# A nanobody around a phage protein's tyrosine

A tyrosine sits on a strand of our target, and all three binding loops of a nanobody gather around it. The target is a phage tail assembly protein from Candidatus Hamiltonella defensa. Every structure here is computed, and each replacement's effect is inferred from the predicted interface rather than measured.

Here is the target: MKSIALSKPIKVHNETISVLDIQEPTFDQVEKFGIPFSYSERGDMRLDTRSALAYLPELAGIPRSSAQQLALHDVFVASMTLVGFF

And here is the starting nanobody: QVQLVESGGRLVQTGGSLRLSCAASGDISNIISMGWFRQAPGKEREFVAAILWRIGIRYYADSVAGRFTISRDNAKNTVALQMNSLKPEDTAIYYCAATDRSNFFGTWSYWGQGTQVTVSS

Here is the predicted structure of the unmutated complex.
């Protein structure tokens, strides 16, 4: 598990949270959502944004509507945290 | 910190084969990916191949696809590059490289000293 401090708070079930706790993906989640990054022909790491966004509600234990409240900066930090589990 | 040491570079004939090896040491539990790059004289360094350390998915540059195979032995903390059907254009210094969980944006931050591969006609 990795915790990130949010730059902007979000609402989860009538609670306001400023810290997002991101769990390590399970085997079943990897099968469902795939690998959230790849390497280009030139060796550059490419984030698979659709895959990364699909992981976040499940890994953070929050509803999708709450994940949609995340500031773009916080989405990026969460996505890179997810990459770090692999 | 991760330390990488390549071995296996030598002179080979066109059409020949060669196996390079890269030994990783240090904080290897943090490695996400290992890979190979190469640099020919007067040219920019170019990507050759990469492998995801934990799950073994492999990536190749188009110029080597079908001829080169990257593999890993996590028990020995090594990555190998099997190079078949070698051409003079494959002549270069081959560098082992790694990314780890401390590298922001998946940057290739650890590099070996390189091993020379020369393919003669």
């Amino acid at each position: 598990m990795k915790s990130i401090a949010l730059s902007k708070p979000i609402k989860v079930h009538n609670e306001t949270i400023s810290v997002l706790d991101i769990q390590e993906p399970t085997f079943d989640q990897v099968e469902k959502f795939g690998i959230p990054f790849s390497y280009s022909e030139r060796g550059d790491m490419r984030l698979d944004t659709r895959s990364a966004l699909a992981y976040l509600p499940e890994l953070a234990g929050i509803p999708r509507s709450s994940a949609q409240q995340l500031a773009l900066h916080d989405v990026f930090v969460a996505s890179m945290t997810l990459v770090g589990f692999f | 910190q991760v330390q990488l040491v390549e071995s296996g570079g030598r002179l080979v004939q066109t059409g020949g084969s060669l196996r390079l090896s890269c030994a990783a040491s240090g904080d290897i539990s943090n490695i996400i990916s290992m890979g190979w790059f190469r640099q020919a004289p007067g040219k920019e360094r170019e990507f050759v191949a990469a492998i995801l350390w934990r799950i073994g998915i492999r990536y190749y540059a188009d110029s080597v696809a079908g001829r080169f195979t990257i593999s890993r032995d996590n028990a020995k903390n090594t990555v190998a590059l099997q190079m078949n059907s070698l051409k003079p254009e494959d002549t270069a210094i081959y560098y082992c490289a790694a990314t780890d969980r401390s590298n922001f944006f998946g940057t290739w931050s650890y590099w070996g000293q390189g091993t020379q591969v020369t393919v003669s006609s």

We number each chain sequentially, without an antibody scheme, and that tyrosine is the target's Tyr39. The binder meets it with Ser33 from CDR1, Tyr59 from CDR2 and Trp108 from CDR3. Every replacement is in the binder, and each variant is made from and compared with the best so far, our working design.

## CDR3 and the target's helix

We begin with R101K, where the arginine hydrogen-bonds to the backbone of the target's Gly84. The replacement is predicted to be neutral, so we keep the starting design. Lysine rests against Gly84 without the hydrogen bond, which suggests that another long, positive side chain can serve here.

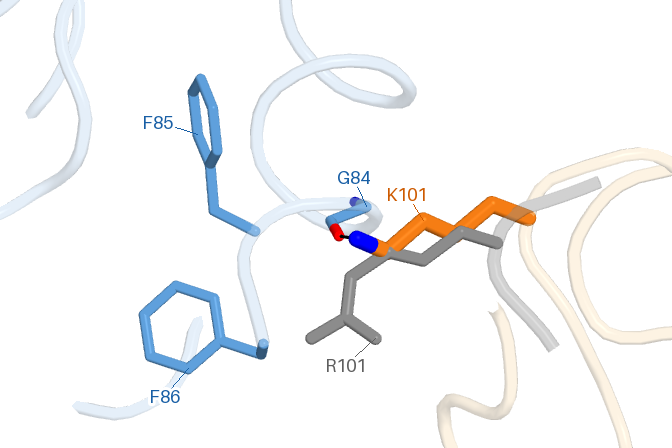
R101K near target Gly84, Phe85 and Phe86, with the old side chain gray, the new one orange and target residues blue. Each close-up shows one of several predicted models, with close polar atoms joined by dashes; a bond that most other predictions lack is treated as absent in the text.

Next, F105H changes a ring that lies against the target's Phe76. Predicted binding is about the same, and Phe105 stays. Histidine only grazes target Met45, while binder Arg54 gains contact with target Phe86 and binder Ile55 leaves target Ile35. The Phe76 contact seems dispensable in this setting.

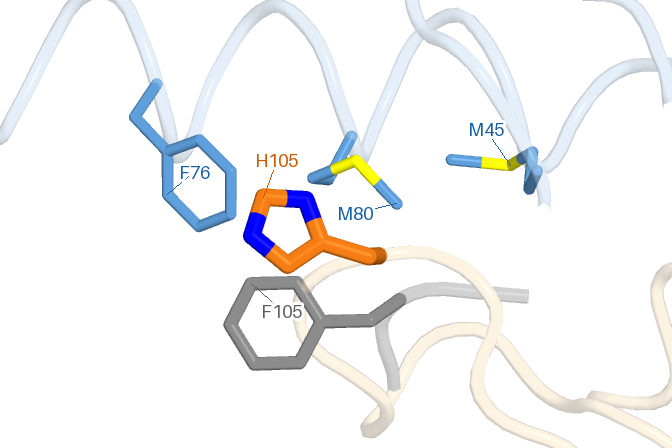
F105H with target Met45, Phe76 and Met80.

Now combine R101Y, F105Q and W108T. The arginine and phenylalanine meet target Gly84 and Phe76, while the tryptophan leans on target Tyr39 and hydrogen-bonds to the Gly43 backbone. This variant is predicted to bind far worse and is dropped. It has no reliable pose; losing the tryptophan is a plausible cause, but we cannot separate the replacements.

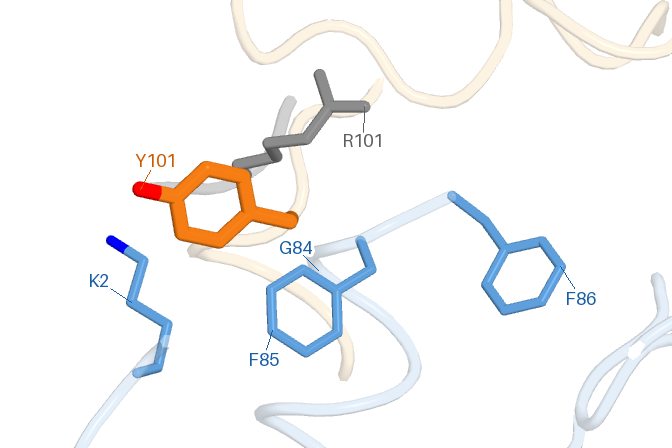
R101Y laid onto the earlier pose, with target Lys2, Gly84, Phe85 and Phe86.

## The loops around the target's strands

Y59I replaces the CDR2 ring that covers target Ser38 and Tyr39. It is predicted to be strongly deleterious, so the tyrosine stays. No convincing complex emerges, perhaps because a short, branched side chain cannot cover the strand as a flat ring does.

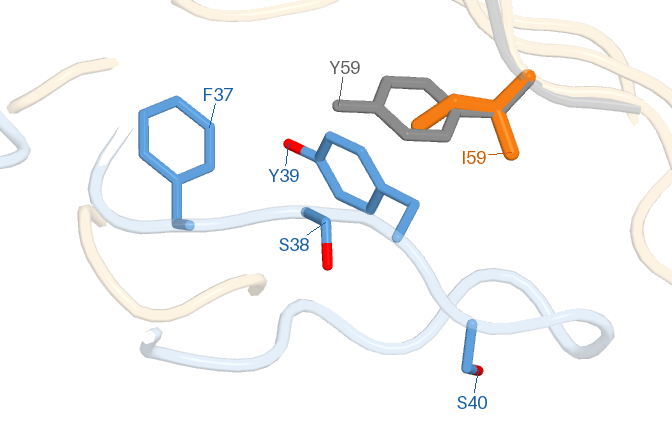
Y59I laid onto the earlier pose, with target Phe37, Ser38, Tyr39 and Ser40.

Consider Y59T together with F105Y and G106W. The original residues touch the target's strand, its Phe76 and, faintly, its Met45. Predicted binding falls sharply, and we set the variant aside. Its placement is too uncertain to read. Losing Tyr59 may be enough, though tryptophan in place of glycine could also crowd or stiffen CDR3.

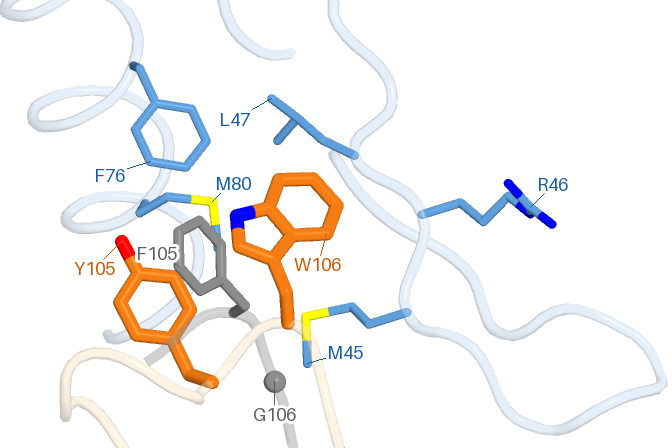
G106W and F105Y with target Met45, Arg46, Leu47, Phe76 and Met80.

F104Y adds a hydroxyl to a CDR3 ring that has no consistent target contact. The prediction is essentially unchanged, and we keep phenylalanine. Tyrosine finds no steady partner either, which probably explains the indifference.

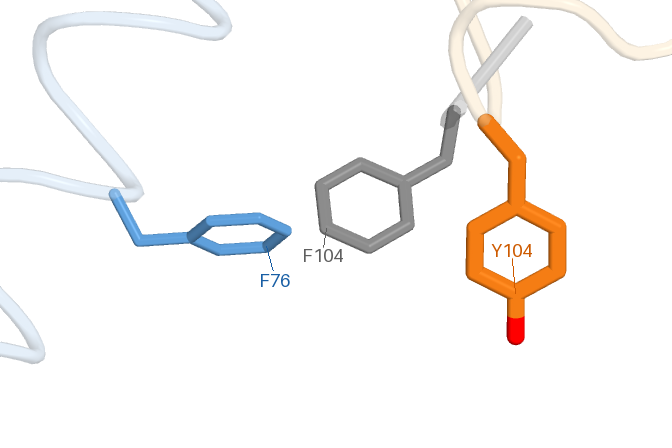
F104Y with target Phe76.

Near the base of CDR3, T99V changes a threonine that just brushes target Tyr39. This variant is predicted to bind better and becomes the working design. Valine lightly touches target Tyr39 and Met45, while binder Leu52 now meets Tyr39 and binder Phe104 meets target Met80. Exchanging a hydroxyl for a methyl preserves the shape and likely suits these nonpolar neighbours.

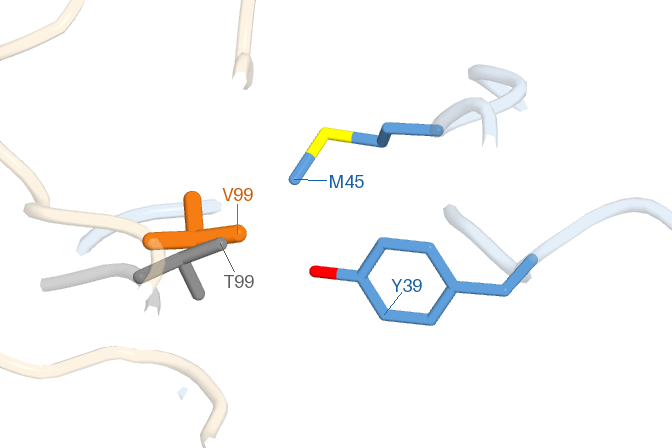
T99V with target Tyr39 and Met45.

On that background come R54V, Y59K and W108Y. The binder's Arg54 forms a salt bridge with target Glu24, hydrogen-bonds to the Phe85 backbone and touches Phe86; its Tyr59 and Trp108 both contact target Tyr39. The combination is predicted to bind worse and is not kept.

The pose shifts. Valine retains only the Phe86 contact, lysine touches Tyr39 and pairs with target Glu41, and the new tyrosine holds target Gly43 but leaves Tyr39. The added salt bridge apparently cannot offset the losses, although no single replacement can be blamed.

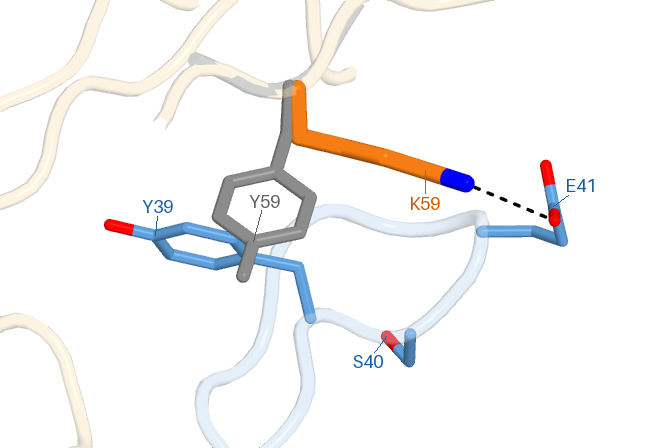
Y59K with target Tyr39, Ser40 and Glu41, the old binder laid onto the new pose.

V99I lengthens the valine that skims target Tyr39 and Met45. The replacement is predicted to be severely deleterious, so valine remains. We get no dependable pose. Since threonine and valine both fit, the space may simply be too tight for an extra carbon.

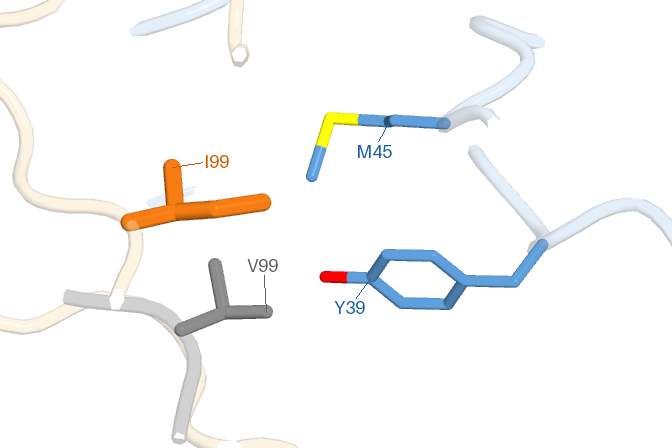
V99I with target Tyr39 and Met45.

## The middle of CDR3

N103M replaces an asparagine in glancing contact with target Met80. This variant is predicted to bind much worse, and we discard it. There is no trustworthy complex, and so faint a contact does not explain the loss. Possibly the loop's shape depends on a small polar residue here.

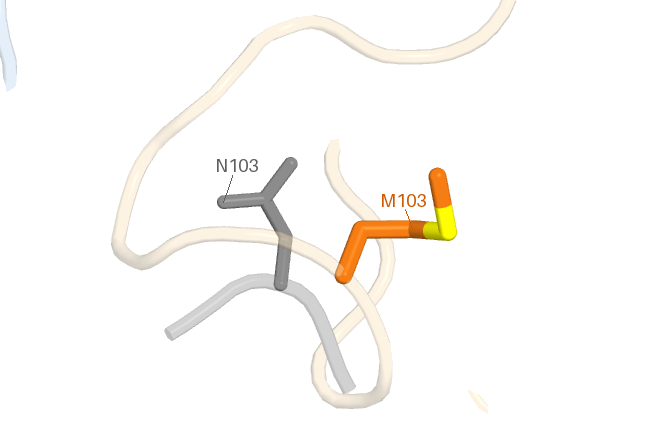
N103M, with no target residue close enough to be drawn.

Next door, F104V shrinks a ring that now lies across target Phe76, Val77 and Met80. It is predicted to be neutral, leaving the working design as it is. Valine scarcely reaches Met80, and binder Leu52 loses its contact with target Tyr39. The ring's packing on the helix seems to contribute little.

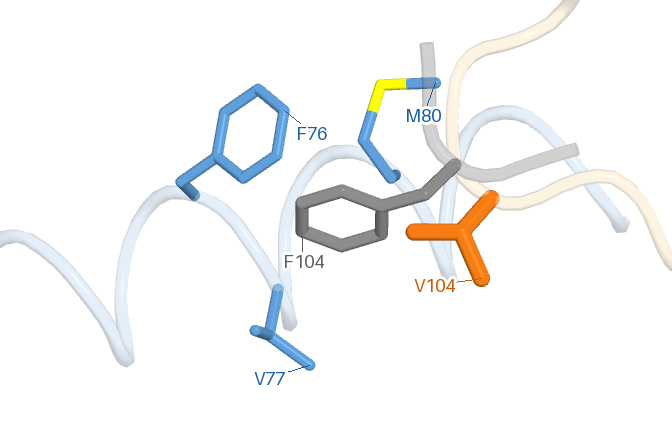
F104V with target Phe76, Val77 and Met80.

## Across the aromatic patch and the helix

Take I32S, I57L and W108P together. The binder's Ile32 touches target Phe37 and Val83, its Ile57 touches target Ile35, and its Trp108 engages target Tyr39 and Gly43. Predicted binding is far worse, and the variant is dropped without a settled pose. Serine gives up nonpolar surface, and proline lacks tryptophan's broad ring and hydrogen-bond donor; either could matter.

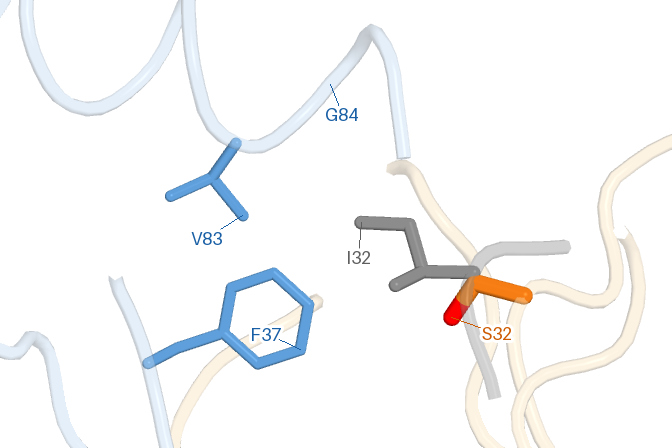
I32S with target Phe37, Val83 and Gly84.

I32L alone moves the branch point of that CDR1 side chain beside target Phe37 and Val83. The replacement is predicted to be beneficial, and it joins Val99 in the working design. Leucine keeps Phe37 and trades Val83 for target Phe86. With size unchanged, the likely gain is a better fit between the aromatic rings.

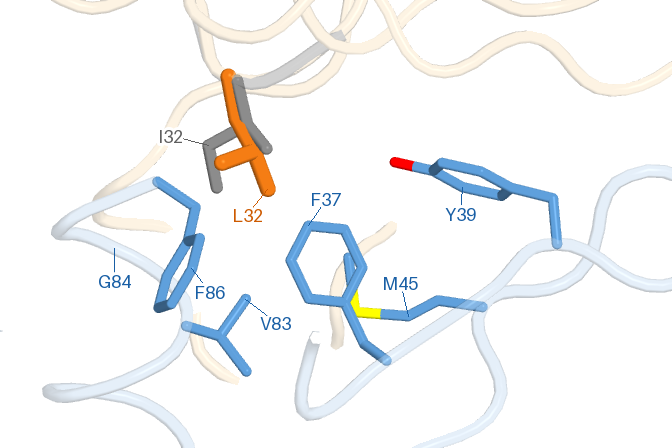
I32L with target Phe37, Tyr39, Met45, Val83, Gly84 and Phe86.

R101F returns us to the arginine that rests on target Gly84 and bonds to its backbone. Binding is predicted to be much worse, so arginine stays. Phenylalanine contacts target Val83 and Gly84 without the hydrogen bond, and binder Phe104 leaves target Val77; new contacts from binder Ile55 and Tyr59 do not rescue it. Remember that lysine also lacks this bond, yet is tolerated on the starting design. Positive charge or flexibility may therefore be what counts near the target's C-terminus.

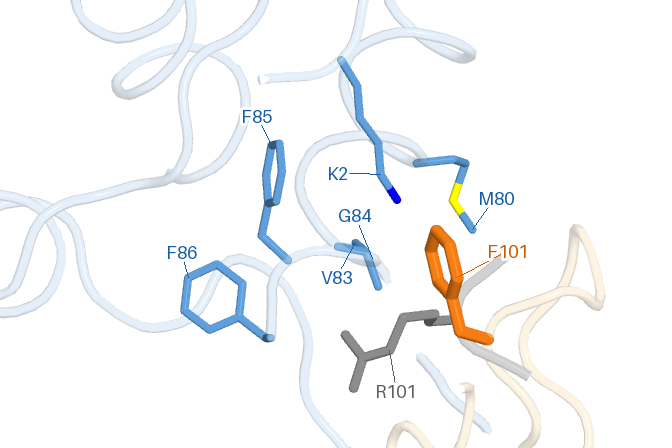
R101F with target Lys2, Met80, Val83, Gly84, Phe85 and Phe86.

With S33I, we change the serine that touches and hydrogen-bonds to target Tyr39. The variant is predicted to bind worse and is not carried forward. Isoleucine still touches the ring, but its side chain cannot hydrogen-bond, and binder Asp62 loses its backbone bond to target Glu41. The missing hydroxyl, the added bulk or both are probably responsible.

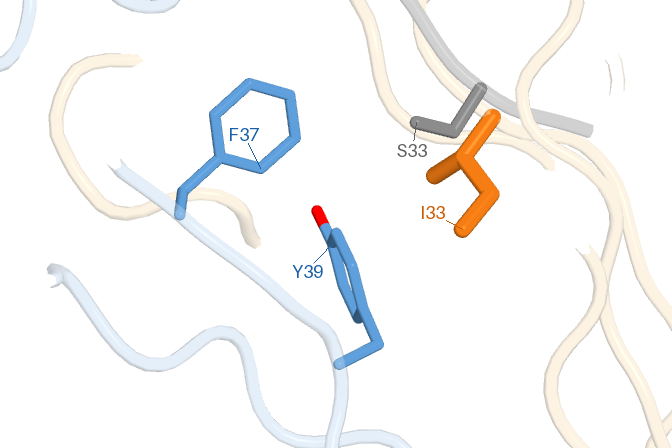
S33I with target Phe37 and Tyr39.

In CDR2, L52Y replaces a leucine nestled against target Phe37 and Tyr39. This is predicted to be highly deleterious, and we retain leucine. The binder cannot be placed with confidence, plausibly because a longer, rigid ring has no room beside the target's own.

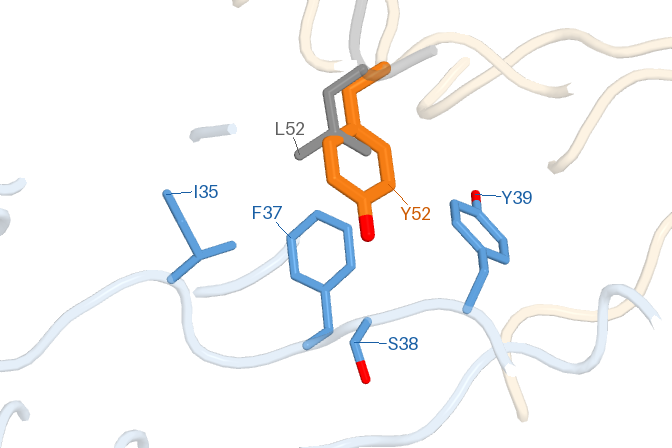
L52Y with target Ile35, Phe37, Ser38 and Tyr39.

Another variant brings L32Y, I57V and R101V. On the target, the leucine meets Phe37 and Phe86, the isoleucine meets Ile35, and the arginine meets Gly84. Predicted binding drops steeply, so the working design stands. With no credible pose to inspect, crowding at binder position 32 and lost charge at 101 remain guesses.

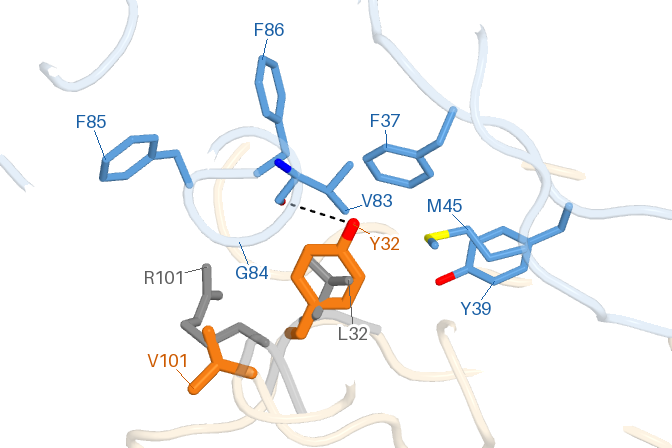
L32Y and R101V with target Phe37, Tyr39, Met45 and Val83 through Phe86.

Now we have S33T, N103S and F104R. The serine hydrogen-bonds to target Tyr39, the asparagine grazes target Met80, and the phenylalanine lies on target Val77 and Met80. This variant is predicted to bind better, and all three replacements are kept.

Threonine preserves the bond and packing with Tyr39, and the new serine still grazes Met80. Arginine only skirts target His73, Phe76 and Met80, while binder Phe105 regains Phe76 and binder Ala50 leaves Tyr39. Threonine may add useful bulk while keeping a hydroxyl, but the credit belongs to the combination.

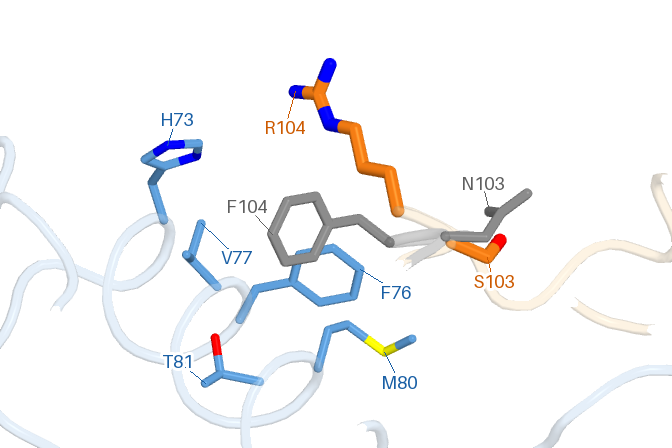
F104R and N103S with target His73, Phe76, Val77, Met80 and Thr81.

## The whole interface

The best design overall carries I32L, S33T, T99V, N103S and F104R. It is predicted to bind far better than the start, with a confidently modelled interface.

Its sequence is: QVQLVESGGRLVQTGGSLRLSCAASGDISNILTMGWFRQAPGKEREFVAAILWRIGIRYYADSVAGRFTISRDNAKNTVALQMNSLKPEDTAIYYCAAVDRSSRFGTWSYWGQGTQVTVSS

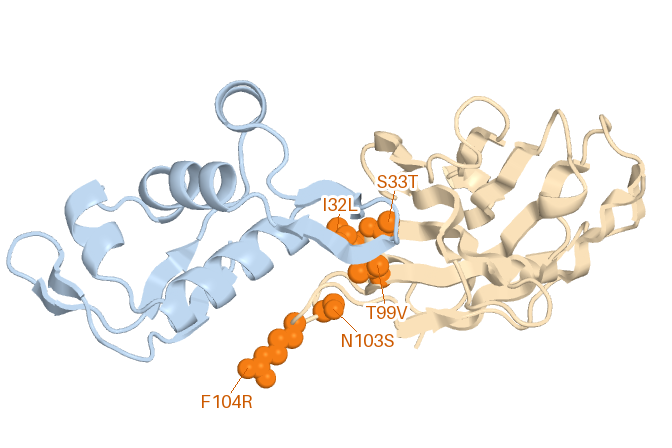
The final complex, with the target pale blue, the binder pale orange and side chains that differ from the start as orange spheres.

So what does this target want? The predictions favor a close fit around its Tyr39. On the binder, that means a small hydroxyl-bearing residue at 33, leucine at 52, tyrosine at 59 and a compact nonpolar valine at 99. Tryptophan at 108 also looks valuable, though it changes only alongside other residues.

Toward the target's C-terminus, they favor binder Leu32 against target Phe37 and Phe86, and a long, positive side chain at binder position 101 beside target Gly84. The binder's Arg54 keeps its salt bridge to target Glu24, and its Ile57 covers target Ile35, but neither is tested alone. Binder positions 104 and 105 appear more forgiving.

The predictions argue against extra bulk at binder positions 52 and 99, isoleucine at 33 or 59, phenylalanine at 101 and methionine at 103. Around the central tyrosine, they favor small adjustments of shape that preserve the existing hydrogen bonds to the target.